Substitutions in a nanobody against a bacterial phage-related protein

The target is a phage-related protein from bacteria: MRFLGDSLQCLREFPEDARHDAGYQLDKVQRGEQPDDFKPMVSVGKGVEELRVTDDSGAYRVIYVARRADAVYVLHAFQKKTQATPKKDIDTAKRRFAQLQRGGK

The starting nanobody, numbered sequentially along its chain: QVQLVESGGGLVQPGGSLRLSCAASGFSIEDLMIGWYRQAPGKQRELVARFVAGLQDVYADSVKGRFTISGDNAKNTVYLQMNSLKPEDTAVYYCNAKPLTVTPTESDYDYWGQGTQVTVSS

Predicted structure:
């Protein structure tokens, strides 16, 4: 798995249970399996998905690119503090997806 | 760039224990995805365990409950503690590292150690 921008640091700042579950689910994607709870993110780009993780402290999201031949690419990681995903988090994911596509990845 | 040195292999009896070490240089282990792989004679190399600092450790089904992967940031070293060893665990064990963060100029290159032999026999 590979991380764009500050997404690794954001993921590492999740509470321990959420952080470990997110890592476990991303490893499943890296093996060609689906995570237990995810959502397609077609508005961000083709093959983009949102991993959904919940623990006692809240709801957490990881936006990543699935089904690339070389790696799973993590675009963004954040805590969902409202029912709707904030536009800024969607725009961050879109920007990083565009950067990944320009790099030929 | 990244250099990996494995150590701790050897000959043990069934039920015994060994601890493998993967000492990294050139990068902090906090910036690497580090895996232990093994290859038995006539077989393909297989993942045994994977370490990413701060994330859940991953194990092959065949080693779950017997092997534990861990990192020591001060020594920049990842360990594989192998307990309840079986003859089927006999293989050359390899450490692998890949940088976690993508940059525009970064190479997608894996780094491999030289391997350390583990032999489990009566």
């Amino acid at each position: 798995m590979r991380f764009l921008g500050d997404s690794l640091q954001c993921l590492r700042e999740f509470p321990e249970d959420a952080r470990h579950d997110a890592g476990y689910q991303l490893d499943k994607v890296q093996r060609g399996e689906q995570p237990d709870d995810f959502k397609p993110m077609v508005s961000v780009g083709k093959g983009v998905e949102e991993l959904r993780v919940t623990d006692d402290s809240g709801a957490y999201r990881v936006i990543y690119v699935a089904r690339r031949a070389d790696a799973v690419y993590v675009l963004h990681a954040f805590q969902k503090k409202t029912q709707a995903t904030p536009k800024k988090d969607i725009d961050t994911a879109k920007r990083r997806f565009a950067q990944l596509q320009r790099g030929g990845k | 760039q990244v250099q990996l040195v494995e150590s701790g292999g050897g000959l043990v009896q069934p039920g015994g224990s060994l601890r493998l070490s993967c000492a990294a240089s050139g990068f902090s282990i906090e910036d690497l995805m580090i895996g232990w792989y093994r290859q038995a004679p006539g077989k393909q190399r297989e993942l045994v365990a994977r370490f990413v600092a701060g994330l859940q450790d991953v194990y092959a089904d065949s080693v779950k409950g017997r092997f534990t992967i861990s990192g020591d940031n001060a020594k920049n070293t990842v360990y594989l503690q192998m307990n309840s060893l079986k003859p089927e665990d006999t293989a050359v064990y390899y450490c692998n590292a890949k940088p976690l963060t993508v940059t525009p100029t970064e190479s997608d290159y894996d780094y491999w150690g030289q391997g350390t032999q583990v032999t489990v026999s009566s």

All structures and effects described here are a structural model's predictions, unverified by experiment.

The first mutant is L100V, in the binder's CDR3. Leu100 pairs backbone to backbone with target Phe3 and lies against Phe3 and Leu8. L100V is predicted to weaken binding greatly, and the model cannot place the mutant reliably. Valine is shorter and branches beside the backbone, so it probably fits this hydrophobic patch poorly. The starting design remains the current lead.

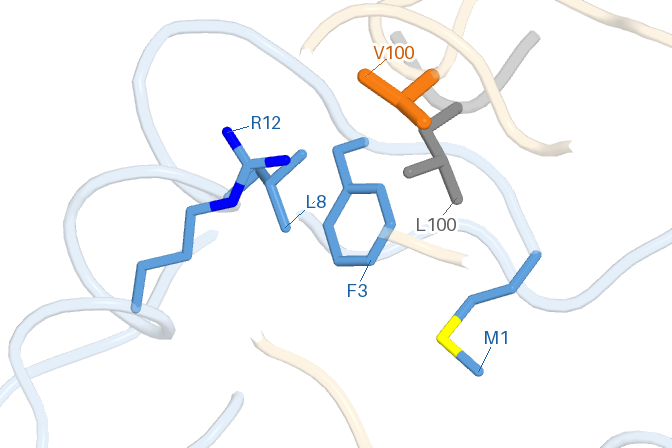
L100V near target Phe3 and Leu8, with the old side chain gray, the new one orange and target residues blue. Throughout, dashed lines are the polar contacts of just the one model drawn; a bond that most other predictions lack is treated as absent in the text.

A53V alters CDR2, where Ala53 hydrogen bonds through its backbone to target Arg12. The model gives essentially unaltered binding. Valine makes the same bond, and its extra carbons seem to find nothing useful to touch. Alanine stays.

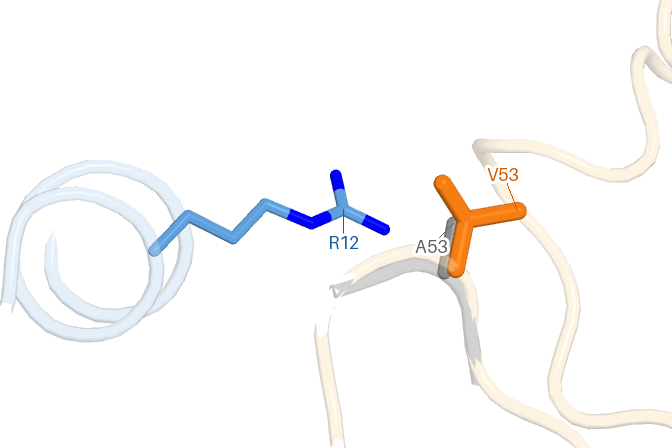
A53V beside target Arg12.

L55H replaces a CDR2 leucine resting against target Leu11 and Arg19. In the model it appears highly detrimental to binding, and no dependable pose emerges. A flat, polar ring is presumably a poor substitute for an aliphatic group here. Leucine stays.

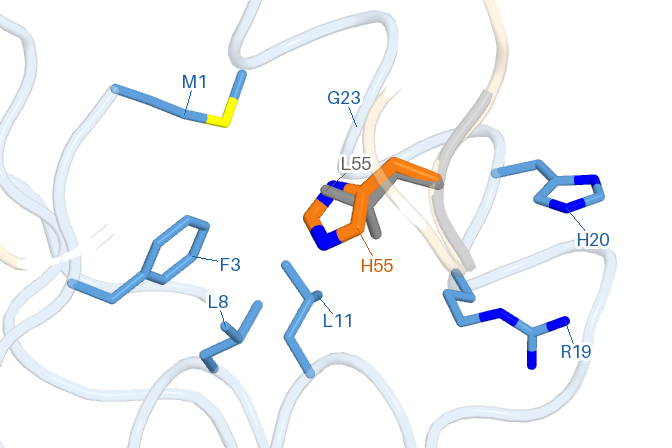
L55H overlaid on the earlier pose, near target Leu11, Arg19 and His20.

G54D adds a side chain where the binder's backbone hydrogen bonds to target Arg19. With G54D, the binder is expected to grip the target better, and this mutant becomes the current lead. The backbone bond persists, and binder Gln56 gains hydrogen bonds to target Gly23 and Gln30, though binder Leu55 loses touch with Arg19. No new salt bridge appears, so the gain may come from how the loop settles once the flexible glycine is gone.

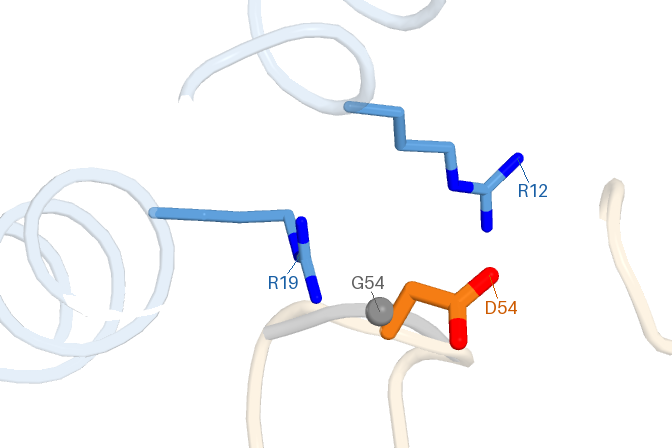
G54D near target Arg12 and Arg19.

M33Q and V58Y come together. Met33, in CDR1, only grazes target Met1 and Gln30, while Val58, in CDR2, contacts target Asp27. Introducing the pair is predicted to raise binding, and both enter the current lead. Gln33 hydrogen bonds to the Met1 backbone and to Gln30, and Tyr58 spans Asp27 and target Arg31, although binder Gln56 gives up its recent hydrogen bonds. An amide suits polar neighbours and a ring covers more surface, but the credit cannot be divided.

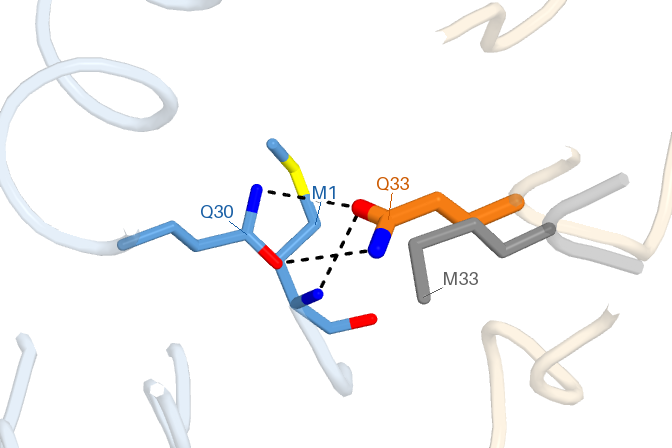
M33Q with target Met1 and Gln30.

D108P replaces a CDR3 aspartate that, in the current lead, forms salt bridges with target Arg2 and Lys105 and hydrogen bonds to target Tyr73. Once it is introduced, the modelled interaction weakens. Proline merely leans against Arg2, and the loss of those polar bonds probably explains the decline. Aspartate stays.

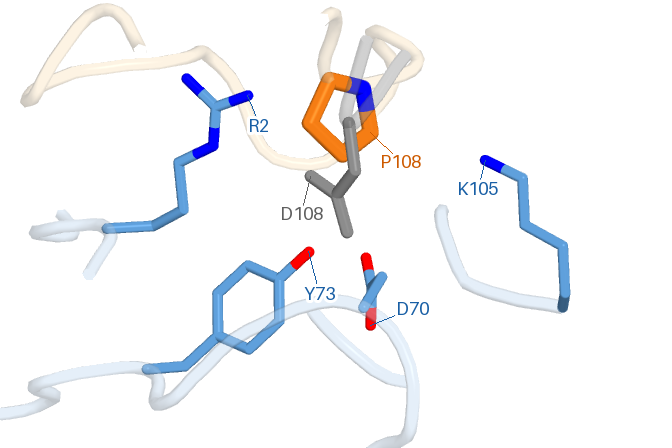
D108P among target Arg2, Asp70, Tyr73 and Lys105.

A53K is paired with E106N, in CDR3. The old residues use their backbones to hydrogen bond to target Arg12 and Lys105, respectively. The pair is predicted to weaken binding sharply and is dropped. Lys53 keeps its bond but brings positive charge near Arg12, while Asn106 makes no lasting contact. Either could be responsible.

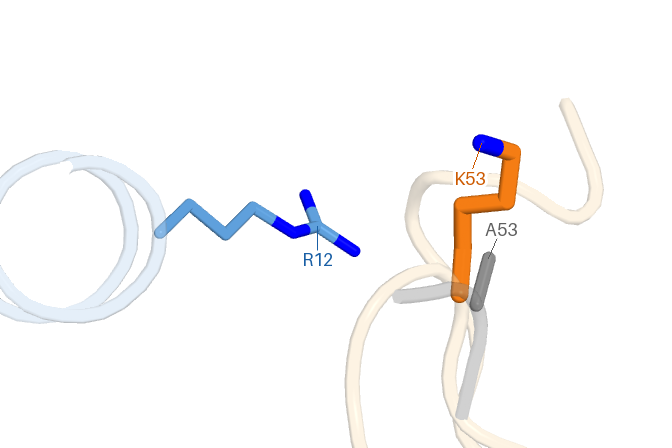
A53K beside target Arg12.

A53E puts the opposite charge at the position whose backbone binds target Arg12. The model gives impaired binding, so alanine stays. The bond survives without a new salt bridge, and the binder's CDR3 loses contacts with target Gln99, Lys105 and Tyr73. The local contacts do not explain this, but the position may simply prefer small, uncharged residues.

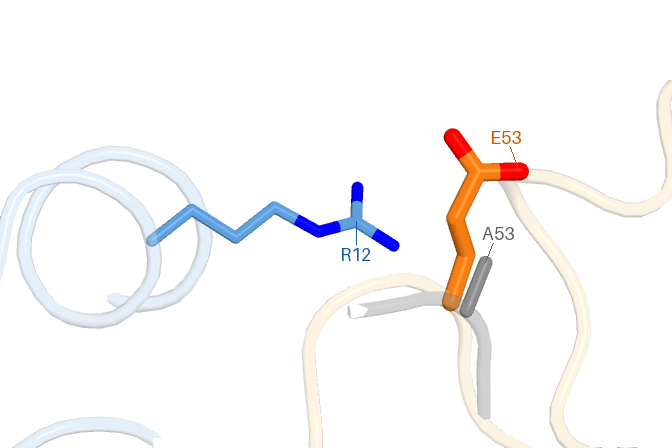
A53E beside target Arg12.

The next mutant combines L55P and T105N. Binder Leu55 now touches target Leu11, Arg19 and Gly23, whereas binder Thr105, in CDR3, only brushes target Gly103. The pair appears severely detrimental to predicted binding, yields no trustworthy pose and is dropped. Proline is the likelier cause, since it shortens a well-placed side chain and constrains the backbone, but the effects are not separated.

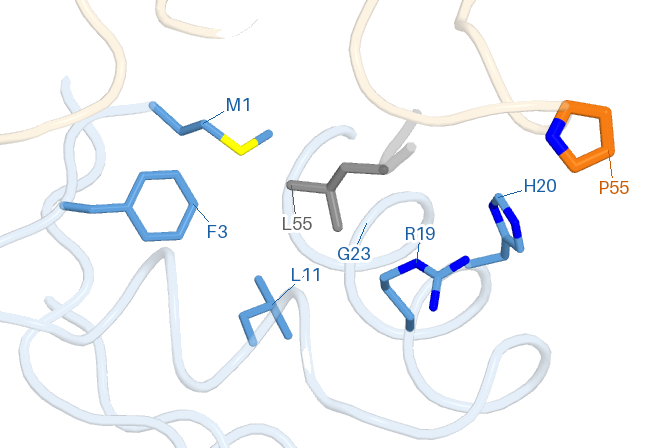
L55P overlaid on the earlier pose, near target Leu11, Arg19 and Gly23.

Q33W comes with P99K. Gln33 hydrogen bonds to target Met1 and Gln30, and the backbone of Pro99, in CDR3, binds target Arg2. With both, the binder is expected to grip far worse, and its placement becomes uncertain. Tryptophan may crowd a polar site, while lysine could loosen the loop and repel Arg2. Neither is kept.

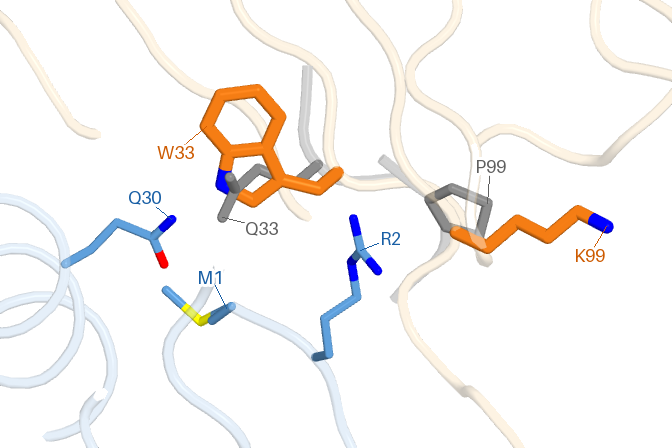
Q33W and P99K near target Met1, Arg2 and Gln30.

Y58P removes the binder ring lying across target Asp27 and Arg31. Introducing it is predicted to lower binding greatly. Proline has no persistent contact with the target, and contacts disappear as far away as CDR3. It probably both forfeits surface and distorts the local backbone. Tyrosine stays.

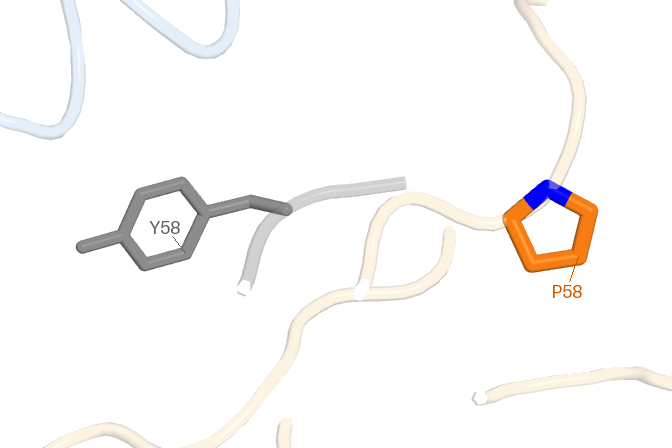
Y58P with the old binder overlaid on the new pose, and no target residue near enough to draw.

D54Y and T101S change a residue whose backbone binds target Arg19 and a CDR3 threonine touching target Leu8. Once they are introduced, the modelled interaction stays about the same, and the current lead stands. Tyr54 keeps the bond and lies against target Arg12 and Arg19, while Ser101 only skims target Phe3 and Leu8. A gain and a loss may cancel, but negative charge at position 54 seems dispensable.

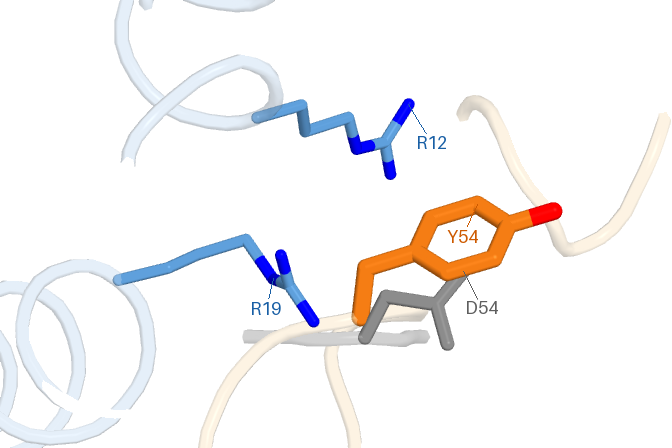
D54Y near target Arg12 and Arg19.

R50K shortens a CDR2 residue that forms a salt bridge with target Asp27, touches target Gln30 and sits near the like-charged target Arg31. R50K is predicted to weaken binding greatly. Lysine keeps the salt bridge but loses Gln30, as does binder Gln33, and binder Leu55 and Gln56 also shed contacts. Arginine's broad guanidinium group seems to organize this patch in a way charge alone cannot, and it stays.

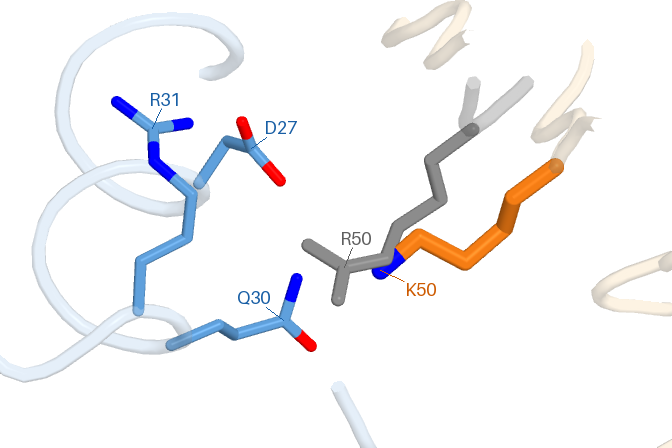
R50K with target Asp27, Gln30 and Arg31.

D108E lengthens the binder's acidic link to target Arg2, Lys105 and Tyr73. The model gives impaired binding, so aspartate stays. Glutamate still engages Arg2 and Tyr73, but misses Lys105 and lies near the negative charge of target Asp70. The extra methylene probably carries the carboxylate past its best position.

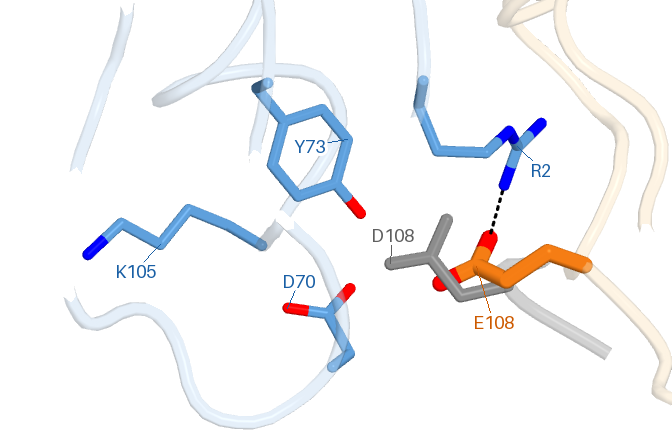
D108E among target Arg2, Asp70, Tyr73 and Lys105.

Y58N and D108W replace the ring against target Asp27 and Arg31 and the acid bridging target Arg2 and Lys105. Together they appear very detrimental to predicted binding, and the model settles on no reliable complex. Asparagine offers less surface and tryptophan cannot form salt bridges, so both may contribute. Neither is kept.

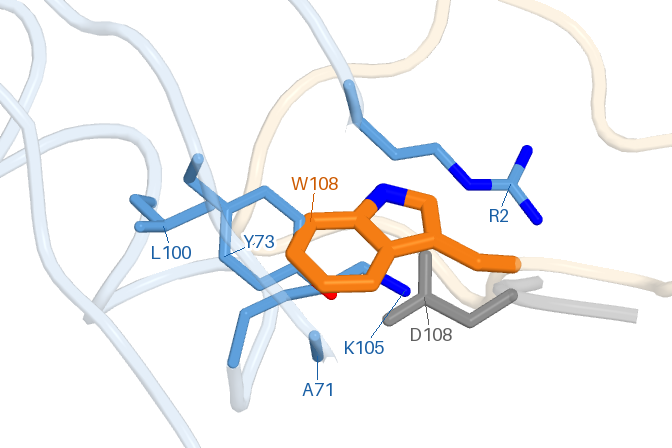
D108W overlaid on the earlier pose, near target Arg2, Tyr73 and Lys105.

Q56L changes a CDR2 glutamine that touches target Gly23 and Asp27 but no longer hydrogen bonds to the target. With Q56L, the binder is expected to grip better, and this mutant becomes the current lead. Leucine keeps the Asp27 contact, and binder Arg50 is no longer close to target Arg31. Easing that repulsion may help, as may removing an amide that lacked a partner across the interface.

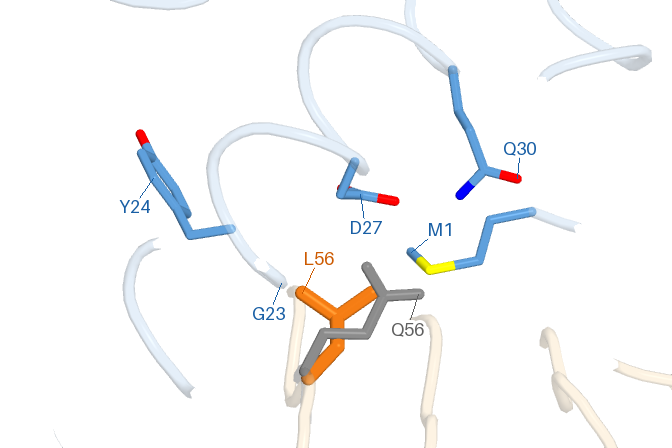
Q56L near target Gly23, Tyr24, Asp27 and Gln30.

L55Y enlarges the binder residue lying against target Leu11 and Arg19. Introducing it is predicted to lower binding sharply. Tyrosine retains these neighbours, reaches target Leu8 and hydrogen bonds to target Arg12, but binder Ala53 and Asp54 lose their backbone bonds to Arg12 and Arg19. The ring probably displaces the loop, suggesting, as histidine did, that this site is shaped for leucine, which stays.

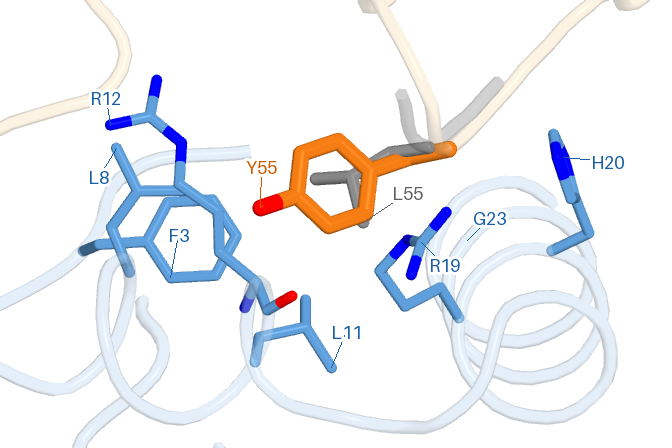
L55Y among target Leu8, Leu11, Arg12 and Arg19.

L100M and V102E alter CDR3 residues that both pair with the backbone of target Phe3. Leu100 also touches target Phe3 and Leu8, and Val102 touches target Arg2, Leu4 and Lys105. Once both are introduced, the modelled interaction weakens, and they are dropped. Met100 holds Phe3 but loses Leu8, while Glu102 keeps no stable contact. A charge beside Leu4 may be the larger cost, though neither substitution is tested alone.

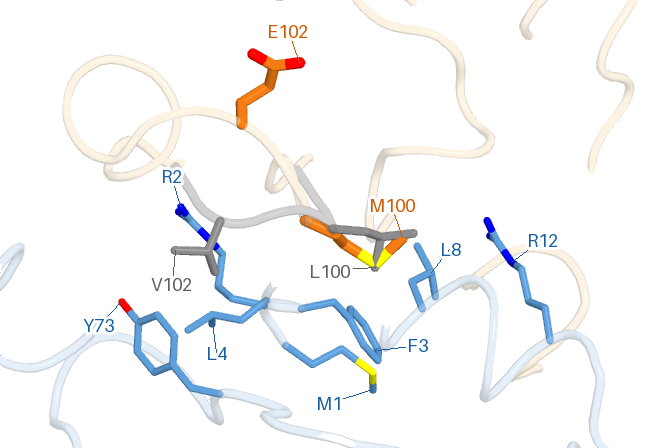
L100M and V102E near target Arg2, Phe3, Leu4 and Leu8.

The best design overall carries M33Q, G54D, Q56L and V58Y. It has a confidently modelled interface and is predicted to bind far better than the starting nanobody.

Its sequence is: QVQLVESGGGLVQPGGSLRLSCAASGFSIEDLQIGWYRQAPGKQRELVARFVADLLDYYADSVKGRFTISGDNAKNTVYLQMNSLKPEDTAVYYCNAKPLTVTPTESDYDYWGQGTQVTVSS

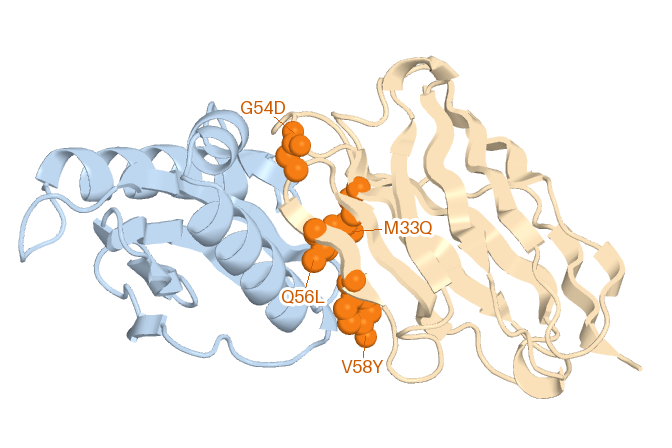
The final complex, with the target pale blue, the binder pale orange and side chains that differ from the start as orange spheres.

The predictions favor a binder that holds both the target's N-terminal strand and its neighbouring helices. At the strand, CDR3 pairs with the backbone of target Phe3 and does best with aliphatic side chains, Leu100 against target Phe3 and Leu8 and Val102 against target Leu4. Binder position 108 wants a short acid that reaches target Arg2, Tyr73 and Lys105 while avoiding target Asp70.

Along the helices, the predictions favor binder Arg50 opposite target Asp27, Leu55 against target Leu11 and Arg19, and Leu56 beside Asp27. They also favor, as a pair, binder Gln33 bonding to target Met1 and Gln30 and Tyr58 covering target Asp27 and Arg31. Binder positions 53 and 54 work mainly through their backbones, with 53 best kept small and uncharged and 54 accepting aspartate and apparently tyrosine. The changes to avoid are prolines at 55, 58 or 108, aromatic rings at 55, valine at 100, and replacements at 50 or 108 that keep the charge but alter the shape.